Nanobody mutants against a flavodoxin-like domain-containing protein from Actinomycetes

The nanobody covered the last helix of this flavodoxin-like protein, the proline-rich tail that follows it, and the loops alongside. All structures and outcomes here were predicted by computer, and none came from an assay.

Target sequence: MSGNVSAEKELQALVVYESMFGCTEQVARAVAEGLRIEGVAVTLTDVRDAAPADESEFDLLVVGAPTHAFSLSRPSTRADAVRQGAEPEVATTGVREWLAAMGAASGAPDRLAAVFDTRVTKVRRLPKAAGTRAAHVLTRHGYDLVSRPTPFLVEDLKGPLVTGELHHAVTWGRVVALAARQRLHPTPAPVR

Starting nanobody: QVQLQESGGGLVQPGGSLRLSCAASGDIFNFGTMGWYRQAPGHQRELVAVKARGRYKEYTESVKGRFTISRDNARKMVYLQMNSLKPEDTAVYYCNAQSVRLSGLKLENYDYWGQGTQVTVSS

Structure prediction before any mutation:
């Protein structure tokens, strides 16, 4: 089945997302598109269906989640989303639980990560967010983060995404791919 | 700001061994690739070995089998074990760190060099 190959081979990414009303899913799909444009093999999965990170094969993990109360969702905030019309299945688990299941050395030795969150425009300058928390957890578990957490803006709780944010997400996916490649397959400094 | 300090150079007889160390200091989030370069009098600086954060490493042909690069990411150290030294290995050896940072949507490459340490293999 799997054939992990030398550093000169195709980069494999796993994109795991949590979405209550669809906006984070739309961003994740756009990020995956950007990665694929740059030749990355992408597995895109809802967190509810995601195998544990430690049982999965990838070079790059991308995690995306909506910001709930300045952080990743909790059972109570997922229940609130269901009361507001989200599918009942979103209440069963989230990125918080998925990350908590990782082993201490989940990201060692060669695993890269990138993180994004969605947040409402009115709180775009939020100092703590789902992405901030996810990035902290990934760093503690040995992942090499290729960027700071990146926010994508929604107009309101249920959307829509702010105009231009899907294009932003595609572009971000492309540059994340380029950064990941340089981290894994560095070019020596020119001889002069 | 990243600073690199080499140590472990010196005078050794042909066939001898030395271990070079490079300590990184300063506020750096990640070192992408660390490496060793050398420059002999009258020659251009040349690659000796590079080591990525993960398992990727590469050596110039003339040192394969004799030199070993290793890296301790937690302590921000890179090492070069040099065995079976030859007079043609005489040079100033420089530590290098290359860092790729994604700032917004822009990829930025940074290149850091140490001050060098002299290795002399007496003929």
């Amino acid at each position: 089945m799997s054939g992990n190959v030398s550093a000169e081979k195709e980069l494999q990414a796993l994109v795991v997302y949590e979405s209550m009303f669809g906006c984070t899913e739309q961003v994740a799909r756009a990020v995956a598109e950007g990665l694929r444009i740059e030749g990355v093999a992408v597995t895109l999965t809802d967190v509810r269906d995601a195998a544990p990170a430690d049982e999965s094969e990838f070079d790059l993990l991308v995690v995306g989640a909506p910001t709930h109360a300045f952080s990743l969702s909790r059972p109570s905030t997922r229940a609130d989303a269901v009361r507001q019309g989200a599918e009942p299945e979103v209440a069963t688990t989230g990125v918080r639980e998925w990350l908590a299941a990782m082993g201490a050395a989940s990201g060692a030795p060669d695993r890269l990560a990138a993180v994004f969150d969605t947040r409402v425009t009115k709180v775009r300058r939020l100092p703590k967010a789902a992405g901030t928390r996810a990035a902290h957890v990934l760093t503690r578990h040995g992942y090499d983060l290729v960027s700071r957490p990146t926010p994508f803006l929604v107009e309101d709780l249920k959307g829509p995404l702010v105009t231009g944010e899907l294009h932003h997400a595609v572009t971000w996916g492309r540059v994340v791919a380029l950064a990941a490649r340089q981290r894994l397959h560095p070019t020596p400094a020119p001889v002069r | 700001q990243v600073q690199l300090q080499e140590s472990g150079g010196g005078l050794v007889q042909p066939g001898g061994s030395l271990r070079l160390s490079c300590a990184a200091s300063g506020d750096i989030f990640n070192f992408g690739t660390m490496g060793w370069y050398r420059q002999a009098p009258g020659h251009q600086r040349e690659l000796v070995a590079v080591k990525a954060r993960g398992r990727y490493k590469e050596y110039t042909e003339s040192v394969k089998g004799r030199f070993t690069i290793s890296r301790d990411n937690a302590r921000k150290m890179v090492y070069l074990q040099m065995n079976s030294l030859k007079p043609e290995d005489t040079a100033v050896y420089y530590c290098n760190a290359q860092s790729v940072r994604l700032s917004g949507l822009k990829l930025e490459n940074y290149d850091y060099w140490g001050q060098g340490t002299q290795v002399t293999v007496s003929s």

Residues are numbered sequentially along each chain, not by an antibody scheme. Mutated residues always belong to the nanobody, and the residues they contact belong to the target. Each mutant was built on the running best and compared with it.

Mutant 1. Aspartate went in place of Asn30 in CDR1, which had grazed the target's Asp144, and phenylalanine in place of Leu107 in CDR3, which had rested on Leu178 and Ala179. Adding these mutations was predicted to make binding weaker. No reliable pose emerged, so the new contacts were unknown. Repulsion from Asp144 or crowding against the helix may have been responsible.

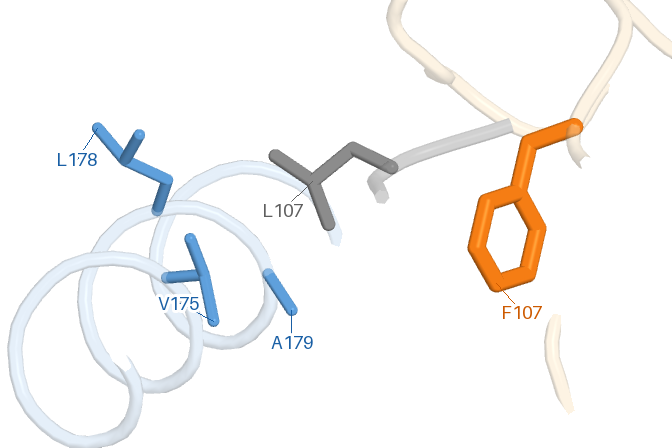
Phenylalanine in place of Leu107, overlaid on the earlier pose near Val175, Leu178 and Ala179, with the old side chain gray, the new one orange and target residues blue. The close-ups each come from a single predicted structure, whose polar contacts are dashed; a bond that most other predictions lack is treated as absent in the text.

Mutant 2. Aspartate in place of Asn30, beside the target's Asp144, was paired with phenylalanine in place of Gly54, a CDR2 residue that had brushed Pro109 and Asp110. With both present, the modelled hold on the target loosened, again without a trustworthy pose. The recurring aspartate was a suspect, but replacing a flexible glycine with a bulky ring could also have strained the loop.

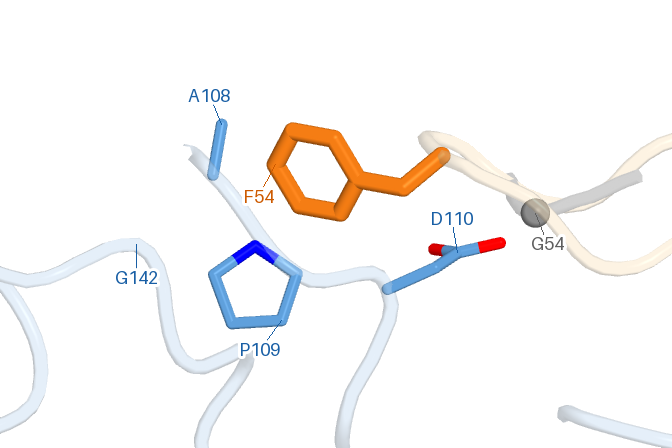
Phenylalanine in place of Gly54, with the target's Pro109, Asp110 and Gly142.

Mutant 3. Tryptophan went in place of Arg55, which had lain against the target's Pro109 and Asp110 and hydrogen-bonded to Asp110 through its backbone. Threonine went in place of Val100, which had touched Gln182 and made a backbone hydrogen bond to Arg183. Predicted recognition was poorer than in the running best. The pose was too uncertain to read, though removing a positive charge beside Asp110 was a plausible cost.

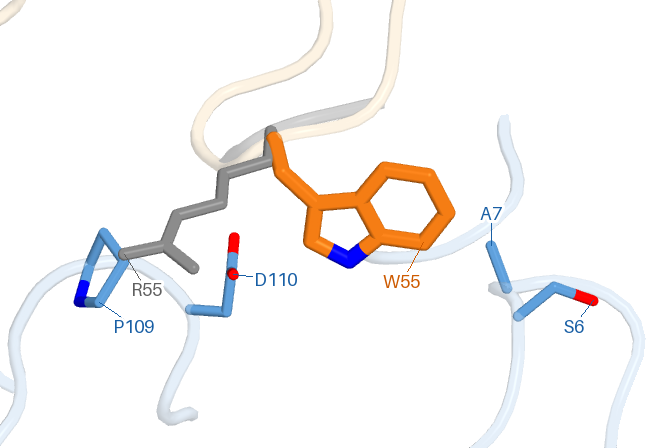
Tryptophan in place of Arg55, overlaid on the earlier pose near the target's Pro109 and Asp110.

Mutant 4. In CDR3, valine went in place of Leu102, which had nestled against the target's Ser147, Val175 and Val176, and aspartate in place of Ser103, which had no lasting contact. The predicted effect was much stronger binding, and this became the running best. Val102 kept the packing and added a backbone-to-backbone hydrogen bond with Val146, while Asp103 still had no steady partner. Valine favors an extended backbone and may have seated the loop better, although the aspartate's share could not be separated.

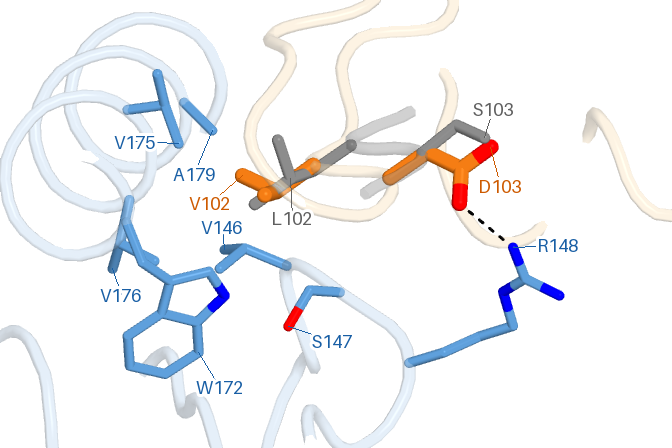
Valine in place of Leu102 and aspartate in place of Ser103, with the target's Val146, Ser147, Arg148, Val175 and Val176.

Mutant 5. Alanine went in place of Val102, with its backbone bond to the target's Val146 and packing on Ser147, Val175 and Val176. Phenylalanine went in place of Leu105, which had touched His168 and Trp172. Computed affinity sank below the running best. Ala102 kept the bond but lost Ser147, while Phe105 reached Phe152 as well as its old partners. Alanine may have underfilled the site, or the ring may have shifted the loop.

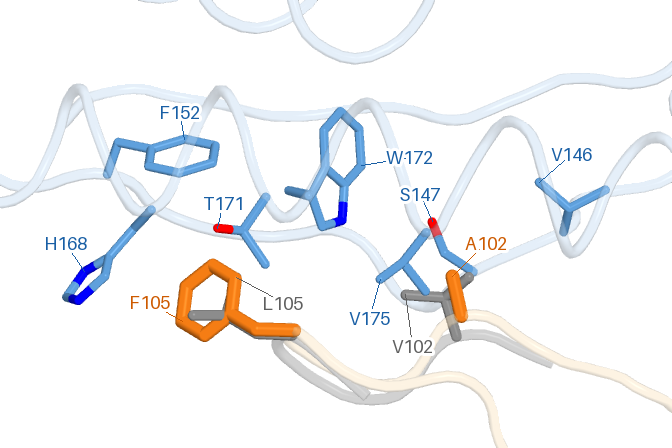
Alanine in place of Val102 and phenylalanine in place of Leu105, with the target's Ser147, Phe152, His168, Trp172 and Val175.

Mutant 6. Alanine went in place of Thr33, a CDR1 residue on the target's Pro186, and methionine in place of Arg101, which had only skimmed Val146 and Arg183. The prediction flagged this pair as tighter than the running best, and it was carried forward. Ala33 stayed on Pro186, and Met101 settled against Val146 and Ser147. The nanobody's Val102 and Asp103 both gained contact with the target's Arg148, although the nanobody's Arg53 lost its salt bridge to Asp144. Removing a positive charge near the target's arginines may have let CDR3 draw closer.

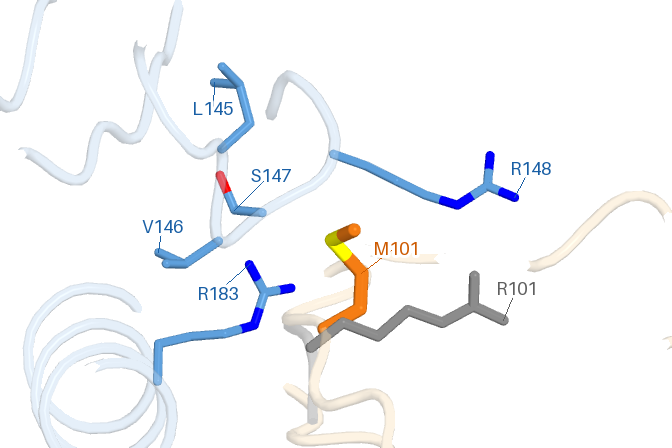
Methionine in place of Arg101, with the target's Val146, Ser147, Arg148 and Arg183.

Mutant 7. Tyrosine went in place of Asn30, now faintly touching the target's Arg183, and phenylalanine in place of Met101, which had lain on Val146 and Ser147. Adding these was expected to make binding tighter, and the mutant became the running best. Tyr30 spread over Leu145, Ser147 and Arg148, with hydrogen bonds to the backbone of Ser147 and from its own backbone to Arg183. Phe101 leaned on Arg148. The nanobody's Arg53 regained its salt bridge, and its Gln98 bonded to the target's Gln182. Aromatic rings pair well with arginine, which may explain the gain.

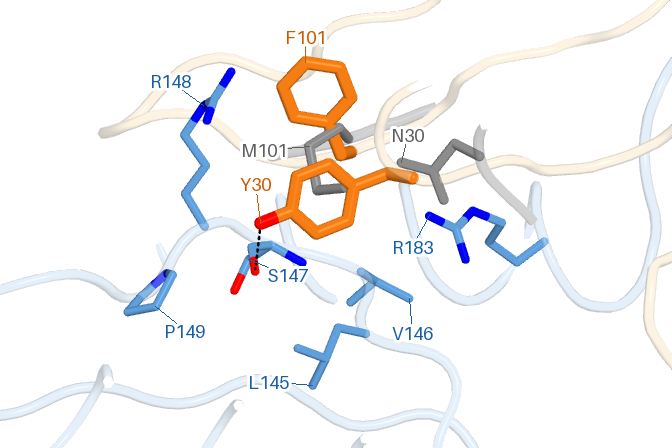
Tyrosine in place of Asn30 and phenylalanine in place of Met101, with the target's Leu145, Ser147, Arg148 and Arg183.

Mutant 8. Asparagine in place of Tyr30 and leucine in place of Val102 restored the starting residues. The tyrosine had covered the target's Leu145, Ser147 and Arg148, and the valine had touched Ser147, Val175 and Val176. With these reversions, the predicted hold loosened greatly. Asn30 kept only a hydrogen bond to the backbone of Leu145, whereas Leu102 matched valine's contacts, including backbone bonds to Val146 and Arg148. That pointed to the missing tyrosine as the larger cost, without proving it.

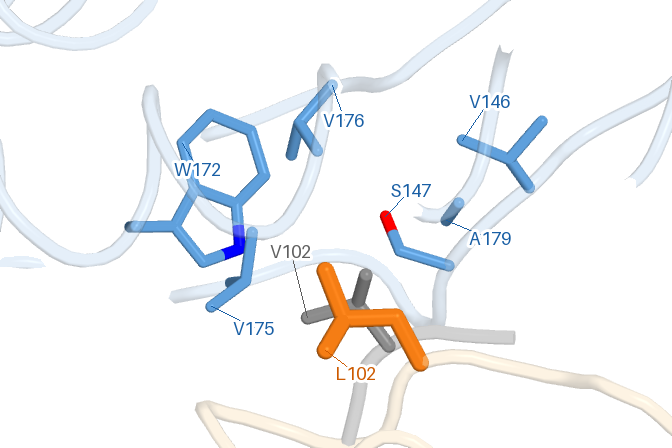
Leucine in place of Val102, with the target's Val146, Ser147, Val175 and Val176.

Mutant 9. Arginine went in place of Tyr56, a CDR2 residue lying on the target's His185 and Pro186, and threonine in place of Phe101, which had leaned on Arg148. Computed recognition was far poorer than in the running best. Thr101 touched Ser147 and bonded to Arg183, but Arg56 made only glancing contacts. The nanobody's Ala33 and Ala52 lost Pro186, and its Leu47 lost Pro188, suggesting that the tyrosine had helped hold the tail in place.

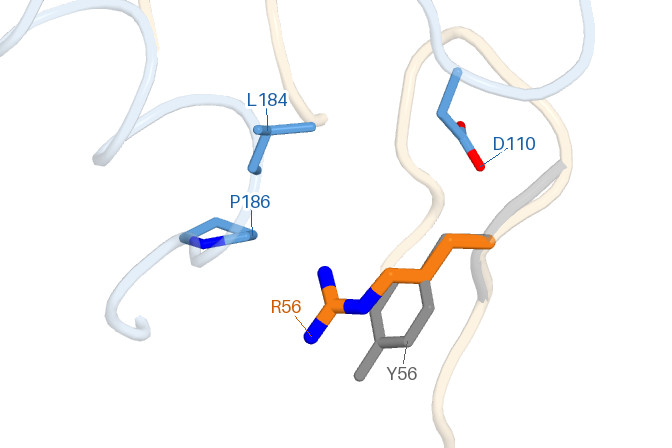
Arginine in place of Tyr56, with the old nanobody overlaid on the new pose near the target's Asp110, Leu184 and Pro186.

Mutant 10. Tyrosine went in place of Val50, which had touched the target's Pro186, and valine in place of Leu107, which had rested on Leu178 and Ala179. The expected effect was weaker binding. Tyr50 extended along Pro186, Thr187 and Pro188, while Val107 touched only Val175. The wider contact with the tail may not have compensated for valine's shorter reach on the helix.

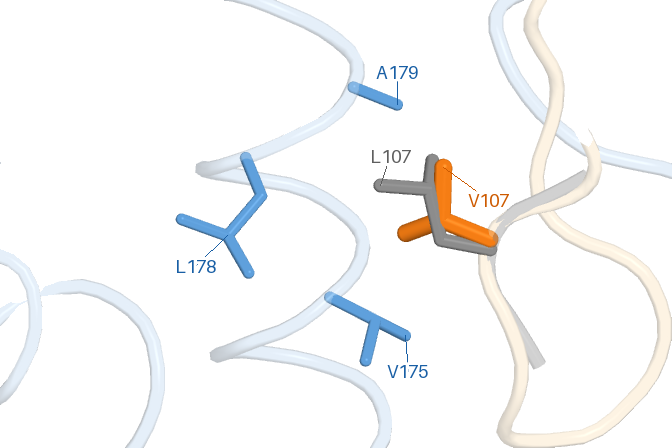
Valine in place of Leu107, with the target's Val175, Leu178 and Ala179.

Mutant 11. Glutamine went in place of Ala33, on the target's Pro186, and serine in place of Asn109, a CDR3 residue without a steady partner. Predicted affinity fell far below the running best. Ser109 also lacked a partner, and Gln33 kept Pro186 while bonding to the backbone of Thr187. However, the nanobody's Ala52, Tyr56 and Gln98 lost the target's Pro186, His185 and Gln182, respectively. The longer side chain may have nudged the tail out of position.

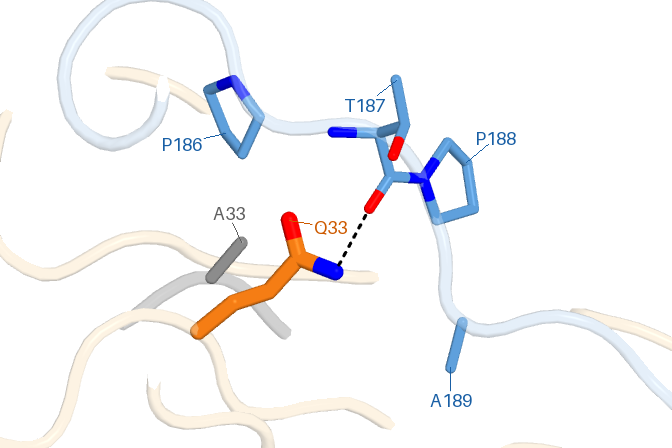
Glutamine in place of Ala33, with the target's Pro186, Thr187 and Pro188.

Mutant 12. Tyrosine went in place of Gln98, which had hydrogen-bonded to the target's Gln182 and the backbone of Thr187. Threonine went in place of Val100, beside Gln182 and Arg183. The prediction flagged this pair as much looser than the running best. Thr100 kept valine's contacts, but Tyr98 traded its hydrogen bonds for packing on Ala189 and Pro190. The nanobody's Tyr30 also lost the target's Ser147 and Arg183, so the disturbance appeared to spread beyond CDR3.

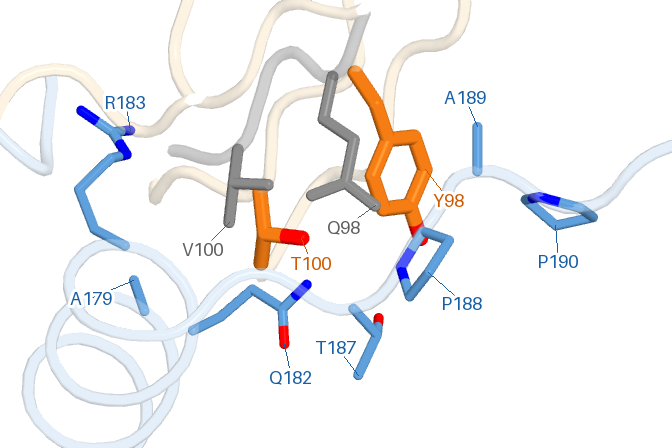
Tyrosine in place of Gln98 and threonine in place of Val100, with the target's Gln182, Arg183, Thr187, Ala189 and Pro190.

Mutant 13. Asparagine went in place of Ala33, on the target's Pro186, and phenylalanine in place of Tyr56, on His185 and Pro186. Adding these was predicted to make binding much weaker. Both still touched Pro186, but the His185 contact disappeared. The nanobody's Gln98 lost Gln182, and its Phe101 lost Arg148. Crowding at position 33 or the missing hydroxyl could have contributed, though the contacts did not fully explain so large a drop.

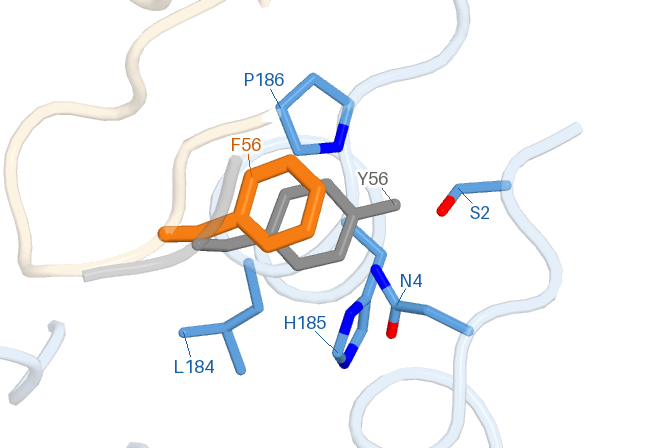
Phenylalanine in place of Tyr56, with the target's Leu184, His185 and Pro186.

Mutant 14. Alanine went in place of Tyr56, on the target's His185 and Pro186, and asparagine in place of Asp103, which by now formed a salt bridge with Arg148. With both present, the modelled hold loosened sharply. Ala56 only grazed the target's Pro109, Asn103 only grazed Arg148, and the nanobody's Tyr30 slipped off Ser147 and Arg148. Losing both a ring and a charge pair probably weakened separate parts of the interface.

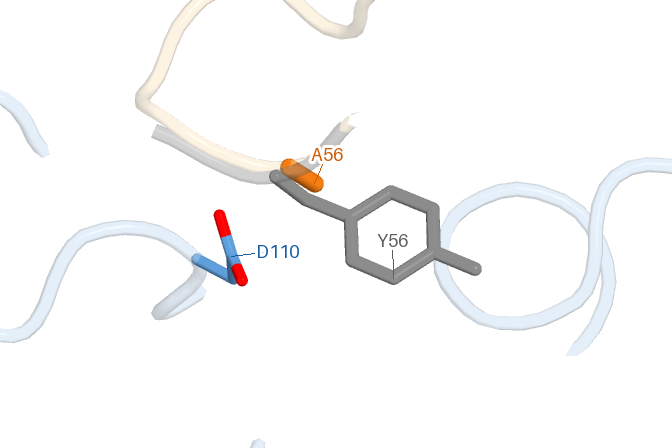
Alanine in place of Tyr56, with the old nanobody overlaid on the new pose near the target's Asp110.

Mutant 15. Glutamate went in place of Arg53 and leucine in place of Arg55, CDR2 residues that had formed salt bridges with the target's Asp144 and Asp110, respectively. Predicted recognition was far poorer than in the running best, and no dependable pose was found. Neither replacement could pair with an aspartate, and glutamate would probably have repelled Asp144.

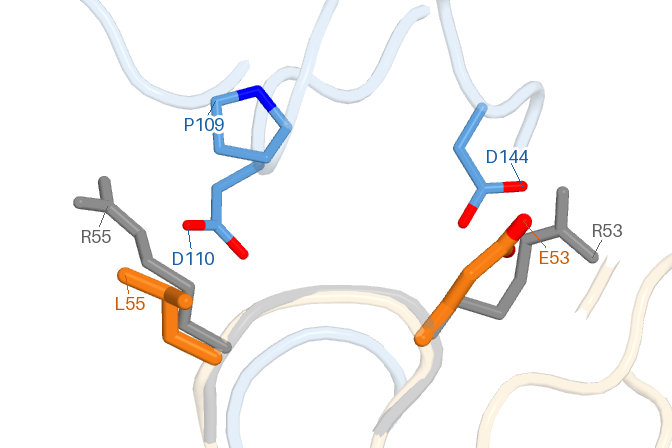
Glutamate in place of Arg53 and leucine in place of Arg55, overlaid on the earlier pose near the target's Pro109, Asp110 and Asp144.

The best design overall was mutant 7, which carried Tyr30, Ala33, Phe101, Val102 and Asp103. It was predicted to bind far better than the starting nanobody, with a confidently modelled interface.

Final nanobody: QVQLQESGGGLVQPGGSLRLSCAASGDIFYFGAMGWYRQAPGHQRELVAVKARGRYKEYTESVKGRFTISRDNARKMVYLQMNSLKPEDTAVYYCNAQSVFVDGLKLENYDYWGQGTQVTVSS

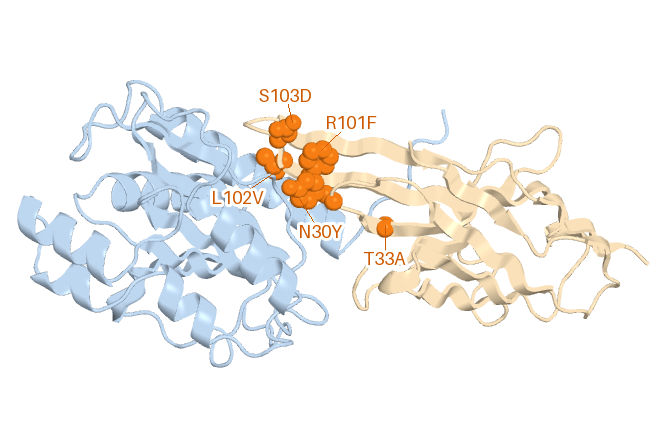
The whole final complex, with the target pale blue, the nanobody pale orange and the side chains that differ from the start as orange spheres.

Because mutations came in pairs, the preferences at single positions remained inferences. Around the target's Leu145 to Arg148, the predictions favored aromatic rings at nanobody positions 30 and 101, valine at 102 and a negative charge at 103. Along the helix, they favored keeping the nanobody's Leu105 and Leu107 for packing, Val100 beside the target's Gln182, and Gln98 for hydrogen bonds. The target's Pro186 appeared to suit small residues at positions 33 and 50 and tyrosine at 56, while the framework's Tyr37, Leu47 and Trp113 supported the tail beyond it. The target's Asp144 and Asp110 were best matched by arginines at positions 53 and 55. The predictions argued against acidic residues near those aspartates, larger side chains at position 33, and new contacts gained at the expense of established ones.